Side-chain edits in a nanobody designed against a Streptomyces RidA family protein

The nanobody covers a patch of this RidA family protein where a helical face, mixing aromatic and charged side chains, runs beside exposed strands. All structures and outcomes here are computed rather than measured, so the binding effects could be mistaken. Residues are numbered sequentially along each chain, without an antibody numbering scheme.

Target sequence: MKDPRGILFVAGQTAKDRNNTYLHLWDMEKQIHRVFDQVEQYVEDAGYRPGEITNLRYSVTDEDLFFRHFDQVIERLDKAGIKPTSAAIGVERLARPGVLIEIEATAVR

Starting nanobody: QVQLVESGGGVVQAGGSLRLSCAASGSTFGSFLMAWYRQAPGNVRRLVAAIQTDGDYTNYEDSVRGRFTISRDNAENTVSLQMNSLKPEDTAIYYCNVYEKEGGEIQIGGSWGQGTQVTVSS

Modelled complex:
């Protein structure tokens, strides 16, 4: 268990199963939900609460597609009590074709 | 920092109309996207409508398409939502947000305004 008065950096998460196989290729909505599941679990495994996430950074291959689904991001934030500052950037590609979003997180206690 | 003030809510009978307005202050860059969201009792905030700065692109939630119209005034830095043919299921607190692009990054603030209540009676 990490010191609860610290800072946690969550490396960029993309939608994967436990075998490191990419999930939901070409499906922004399902990737958003899967990546949030992963980020929240990572934060909890490190002894933080999701509500202690203060910053999120989104790397996306299609900005317009991402914002068409941004209400899915808001749903996850609202349900988990996450009130972050954040930014999104467009990138040419992520780990492989069909990976549409990567999320980095910072939690602070 | 951008401050957001929503207005124009009220109580209206089903079939009626309301026009919401959102004033964004503190923004000095061209907005990338302006959006309206709503939160019904017991639910999370959902996108209602969005409009992009650099084009005529608008996006609407399916349940409001054809009834609601989003518009913006870049000179006044305001966004409006004309709501026609209102239904009881449109009852919610309505929030606006503005997303700016700076240095290749789209900035997504963590703050919401107080919102404006819309109540549609049957």

In the starting model, the binder's CDR3 pairs its backbone with target Ser86 and Ala88 and lays side chains against target Phe67 and Phe70. The binder's framework reaches target Asp71, Ile74, Glu75 and Asp78. This design is the current lead until a trial improves on it.

Trial 1 changes binder Gln52 to Thr and Tyr57 to Phe, both in CDR2, and is predicted to be strongly destabilizing for binding. The original residues only graze target Asp64 and Arg68, respectively. The variant cannot be placed reliably on the target, so its contacts offer no explanation, and neither edit can be singled out.

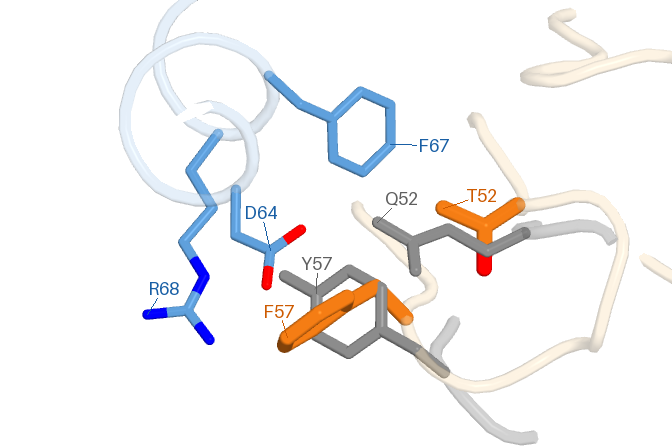
Binder Gln52 to Thr and Tyr57 to Phe with target Asp64, Phe67 and Arg68, showing old side chains in gray, new ones in orange and target residues in blue. Dashes in these pictures mark polar contacts in a single prediction; the text goes by what most predictions agree on, which may be fewer bonds.

Trial 2 changes binder Gln107 to Pro in CDR3, and the modelled grip loosens sharply. Both residues merely brush target Ser86 and Ala87, so the contacts do not account for this. Proline restricts the backbone, which may matter between binder Ile106 and Ile108, the residues that pair with the target strand.

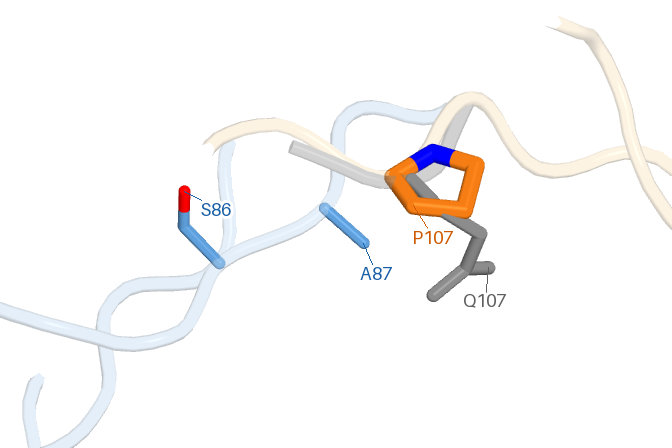
Binder Gln107 to Pro with target Ser86 and Ala87.

Trial 3 combines binder Phe32 to Met in CDR1 with Gly110 to Ser in CDR3, and predicted engagement is greatly reduced. Met32 gives up the phenylalanine's contact with target Phe67, while Ser110 rests against target Pro84, which the glycine only skims. Losing an aromatic partner for Phe67 is a plausible cause, but the edits are not tested separately.

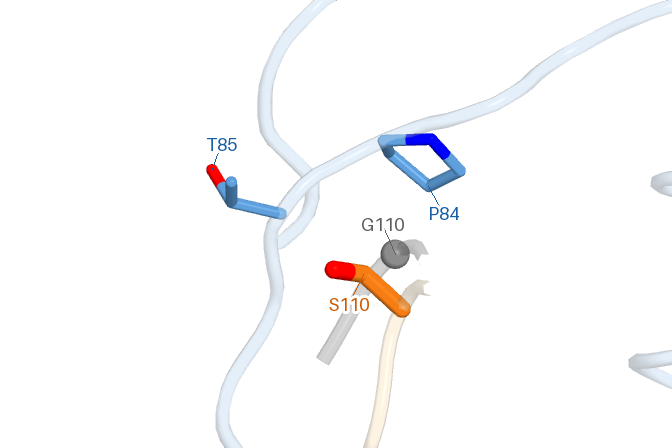
Binder Gly110 to Ser with target Pro84 and Thr85.

Trial 4 changes binder Tyr99 to His in CDR3, with a strongly destabilizing predicted effect on binding. The tyrosine lies against target Phe70, whereas the variant has no dependable modelled position. A smaller, more polar ring probably suits this hydrophobic spot less well.

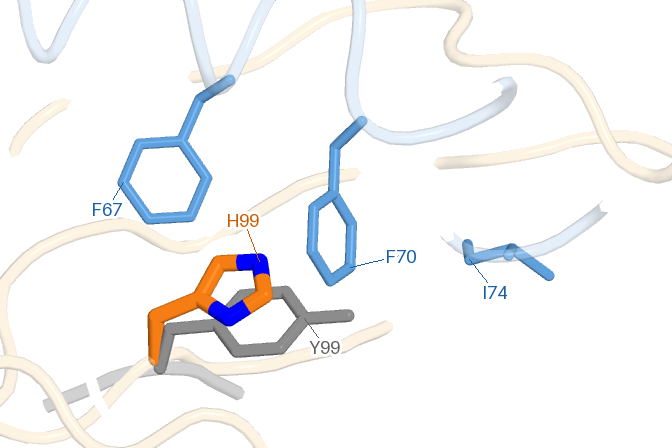
Binder Tyr99 to His with target Phe67, Phe70 and Ile74.

In trial 5, binder Gln52 to Leu, the computed grip slackens greatly. Leucine settles against target Arg68 instead of grazing Asp64, and binder Ile108 loses contact with target Phe67. A nonpolar side chain may be poorly matched to these charged neighbors.

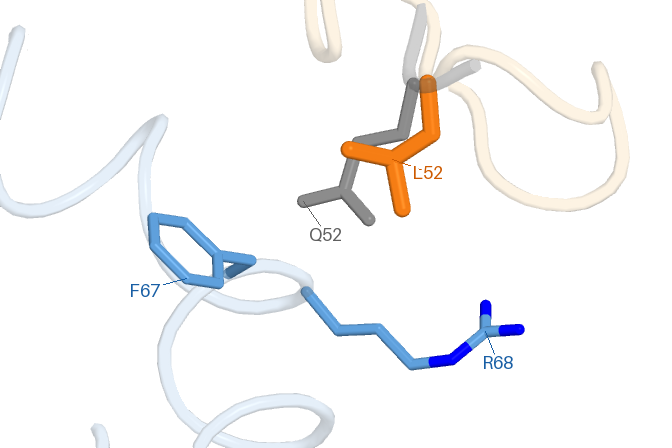
Binder Gln52 to Leu with target Phe67 and Arg68, the old binder laid onto the new pose.

Trial 6 changes binder Lys101 to Arg in CDR3, and predicted engagement improves. Both residues form a salt bridge with target Glu63, so the kind of contact is unchanged. Arginine's flat guanidinium group offers more ways to hydrogen-bond a carboxylate, which may explain the gain. The Arg101 variant becomes the current lead.

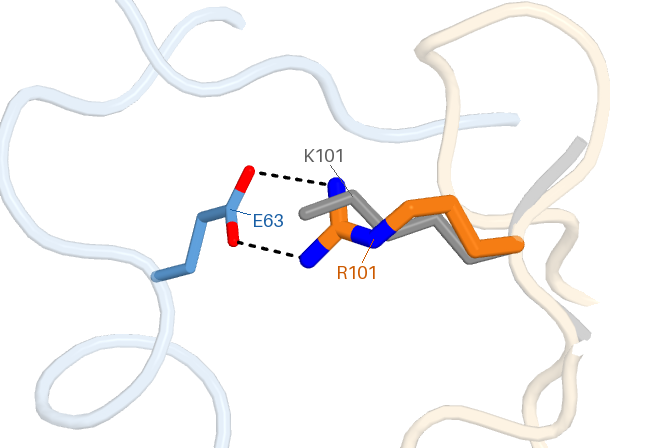
Binder Lys101 to Arg with target Glu63.

Trial 7, binder Ile108 to Leu in CDR3, is predicted to destabilize binding. Isoleucine sits against target Tyr58, Phe67, Phe70 and Ser86. Leucine keeps these and adds target Phe66, Ala87 and Ala88, retaining the backbone pairing with Ser86 but losing a further hydrogen bond to it. Touching more residues does not guarantee a better fit, and isoleucine, branched next to the backbone, may better support a strand-like shape.

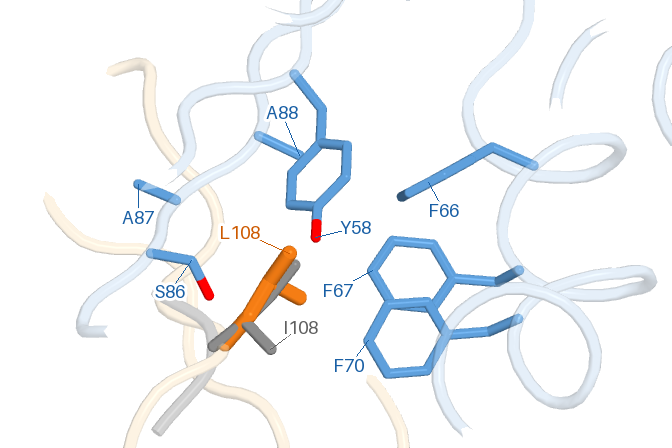
Binder Ile108 to Leu with target Tyr58, Phe66, Phe67, Phe70 and Ser86 to Ala88.

Trial 8 pairs binder Tyr99 to His with Ile108 to Leu, and the modelled hold weakens markedly. Histidine keeps the tyrosine's contacts in the current lead, target Phe67 and Phe70, and leucine spreads as before. Elsewhere, binder Arg45 loses its salt bridge to target Asp78, and binder Leu47 its backbone hydrogen bond to target Asp71. Each edit has also been unfavorable alone.

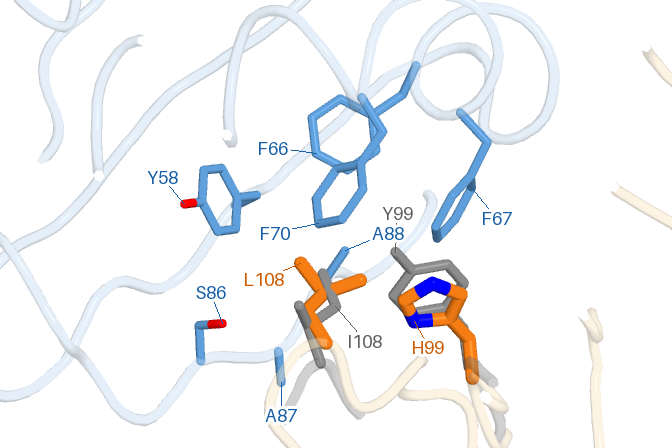
Binder Tyr99 to His and Ile108 to Leu with target residues including Tyr58, Phe67, Phe70 and Ser86.

Trial 9 pairs binder Gln52 to Asn with Ile108 to Leu, and computed engagement falls steeply. In the current lead, Gln52 hydrogen-bonds to target Asp64, but the shorter asparagine makes no lasting contact. Leucine behaves as in trial 7, so the larger setback suggests that glutamine's reach matters.

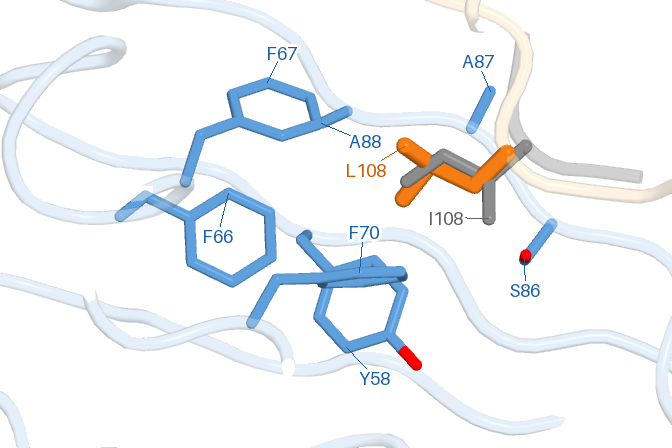
Binder Ile108 to Leu with target residues including Tyr58, Phe67, Phe70 and Ser86.

Trial 10 changes binder Tyr57 to Lys in CDR2 and Gly109 to Asn in CDR3, and is predicted to stabilize binding. The tyrosine's hydrogen bond to target Arg68 disappears, and neither Lys57 nor either residue at 109 holds a persistent contact. Elsewhere, binder Arg45 gains contact with target Ile74, and binder Ile108 with target Ala87. The benefit appears indirect and cannot be assigned to one edit. Both join Arg101 in the current lead.

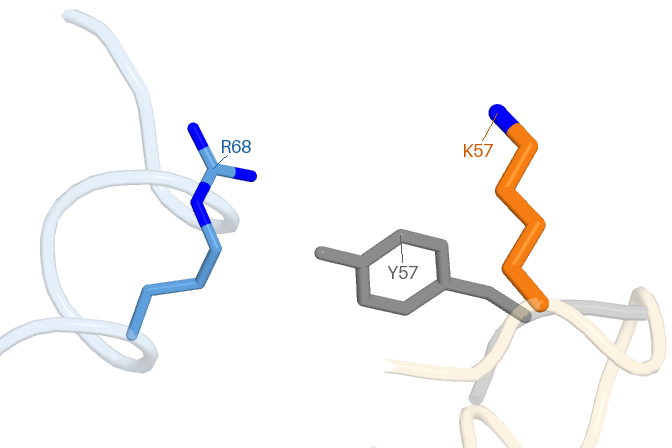
Binder Tyr57 to Lys with target Arg68.

Trial 11 applies binder Gln107 to Pro to this design, and the predicted grip loosens. The light touch on target Ser86 and Ala87 persists, but binder Tyr37 parts from target Asp71 and binder Arg45 from target Ile74. A constrained CDR3 backbone may alter how the framework sits.

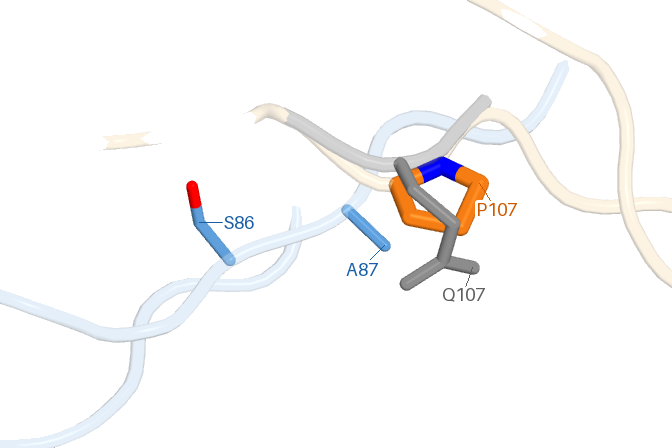
Binder Gln107 to Pro beside target Ser86 and Ala87.

Trial 12 combines binder Gly55 to Asn in CDR2 with Gln107 to Pro, and modelled engagement is much reduced. Asn55 grazes target Arg68 where glycine had no regular partner, Pro107 leaves the strand, and the nanobody shifts. Binder Leu33 trades target Phe67 for Ile74, and binder Tyr37 loses target Asp71 and Ile74. New contacts, from binder Phe32 to target Phe70 and binder Arg46 to target Asp78, apparently do not compensate.

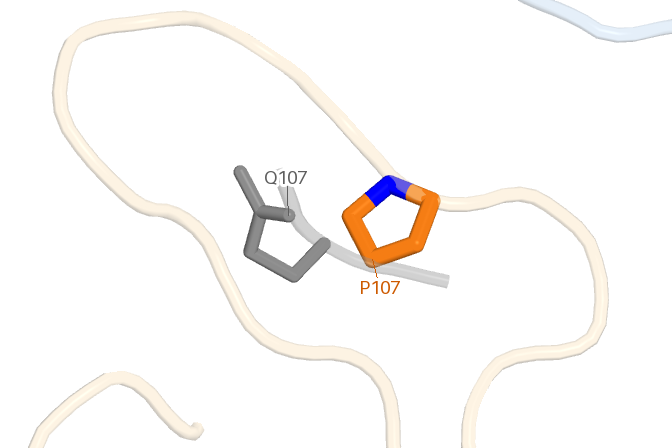
Binder Gln107 to Pro, the old binder laid onto the new pose, with no target residue near enough to draw.

Trial 13 makes binder Ile108 to Leu in the current lead, with a destabilizing predicted effect. Leucine keeps the isoleucine's neighbors and backbone pairing and also lies against target Ser86, while binder Arg45 loses target Ile74. No hydrogen bond is lost here, which points to side-chain shape as the likelier reason.

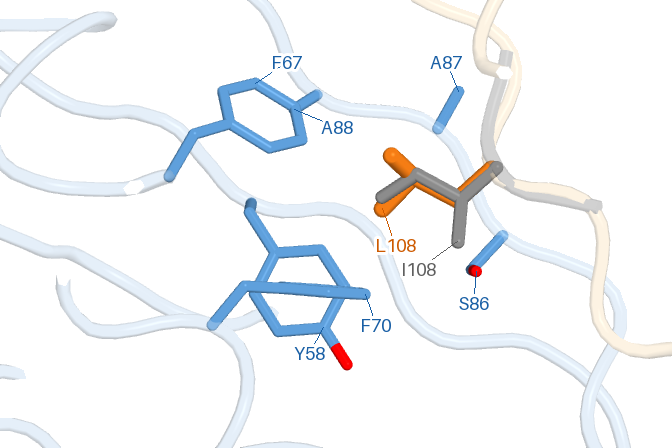
Binder Ile108 to Leu with target Tyr58, Phe67, Phe70 and Ser86 to Ala88.

In trial 14, binder Ile106 to Phe in CDR3, the computed grip loosens greatly. The ring retains target Glu63 and Phe67 and adds contact with Ala88, whose backbone pairing survives. However, binder Ile108 loses target Phe67 and Ala87, and binder Arg45 loses target Ile74. The changed shape seems to unsettle the surrounding fit.

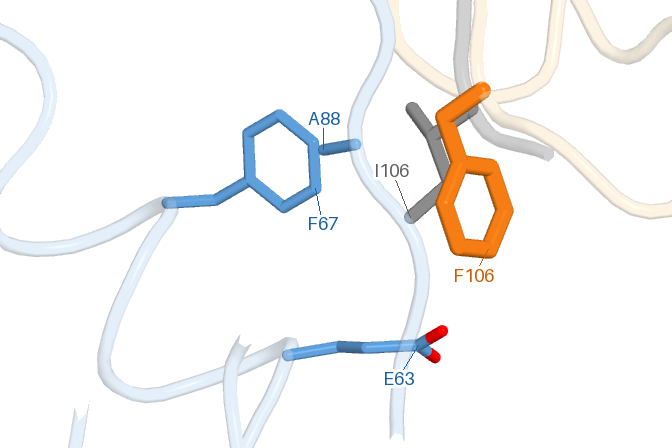
Binder Ile106 to Phe with target Glu63, Phe67 and Ala88.

Trial 15 joins binder Gly103 to Arg in CDR3 with Ile108 to Leu, and predicted engagement is reduced. Neither residue at 103 engages the target consistently. Leucine's contacts and the separation of binder Arg45 from target Ile74 repeat trial 13, so the leucine may suffice to explain the result.

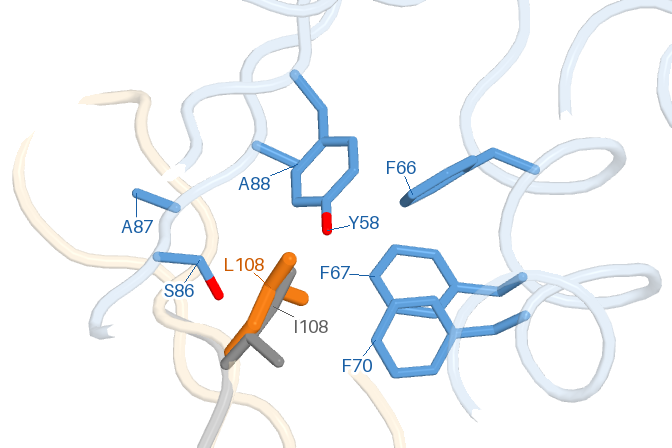
Binder Ile108 to Leu among target residues including Tyr58, Phe67, Phe70 and Ser86.

Trial 16, binder Thr28 to Asp in CDR1, is predicted to be roughly neutral for binding. Neither side chain stays in contact with the target, so the added negative charge presumably has little to act on. The edit is not kept.

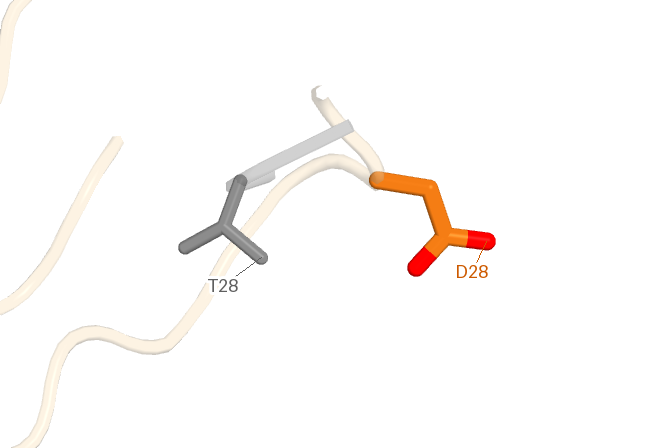
Binder Thr28 to Asp, the old binder laid onto the new pose, with no target residue in drawing range.

With trial 17, binder Gly30 to Arg in CDR1, the modelled grip neither tightens nor loosens appreciably. Like the glycine, the arginine finds no stable partner on the target, and the current lead stands.

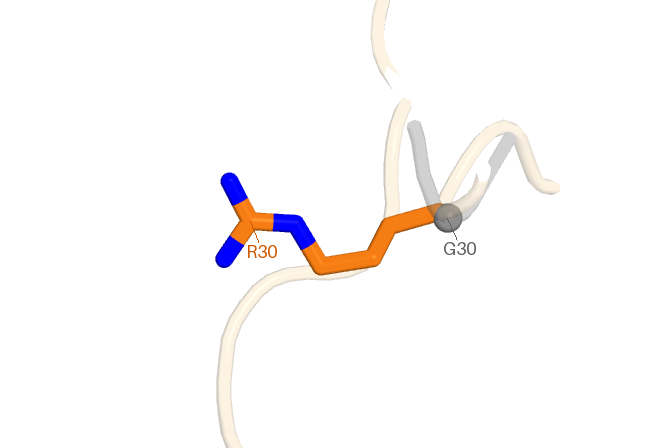
Binder Gly30 to Arg, with no target residue close enough to show.

Trial 18 changes binder Ile106 to Leu, and computed engagement drops sharply. Leucine keeps target Phe67 and the backbone pairing, and leans on target Ala88, but loses Glu63. Binder Phe32, Tyr37 and Arg45 also part from target Phe67, Asp71 and Ile74, respectively. Since leucine matches isoleucine in size, the branching next to the backbone, which phenylalanine also lacks, may be what counts.

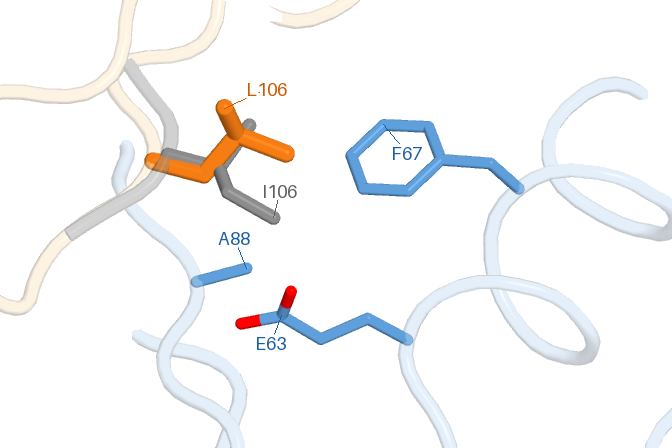
Binder Ile106 to Leu with target Glu63, Phe67 and Ala88.

The best design overall is that of trial 10, carrying Lys101 to Arg, Tyr57 to Lys and Gly109 to Asn. It is predicted to bind far better than the starting nanobody, and its interface is modelled with confidence.

Final nanobody: QVQLVESGGGVVQAGGSLRLSCAASGSTFGSFLMAWYRQAPGNVRRLVAAIQTDGDKTNYEDSVRGRFTISRDNAENTVSLQMNSLKPEDTAIYYCNVYEREGGEIQINGSWGQGTQVTVSS

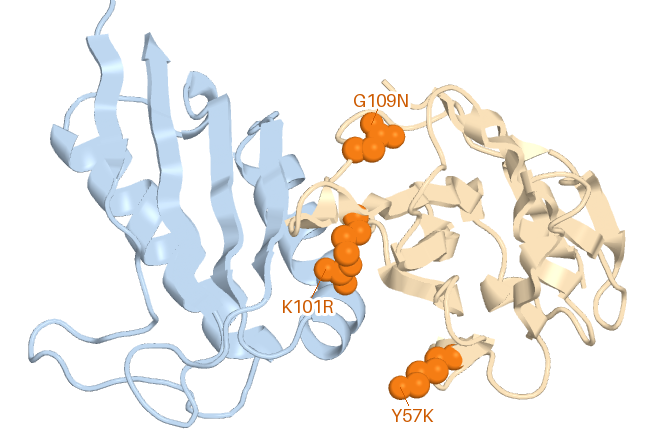
The final complex, with the target in pale blue, the binder in pale orange and side chains that differ from the start as orange spheres.

For this target, the predictions favor a binder that pairs its backbone with target Ser86 and Ala88 while covering Phe67 and Phe70 with closely fitted hydrophobic side chains. That means isoleucine at binder 106 and 108 and tyrosine at 99, with binder Phe32 and Leu33 also meeting Phe67. Around this core, they favor arginine at binder 101 for target Glu63 and glutamine at 52 for target Asp64. Lys57 and Asn109 are supported only as a pair. The best model also retains contacts that were never edited: salt bridges from binder Glu105, Arg46 and Arg45 to target Arg57, Glu75 and Asp78, respectively, and binder Tyr37 and Trp112 against target Ile74. The predictions argue against binder proline at 107, histidine at 99, leucine at 52, 106 or 108, and phenylalanine at 106, even where the new residue touches more of the target, and they show no gain from the charges tried at 28 and 30.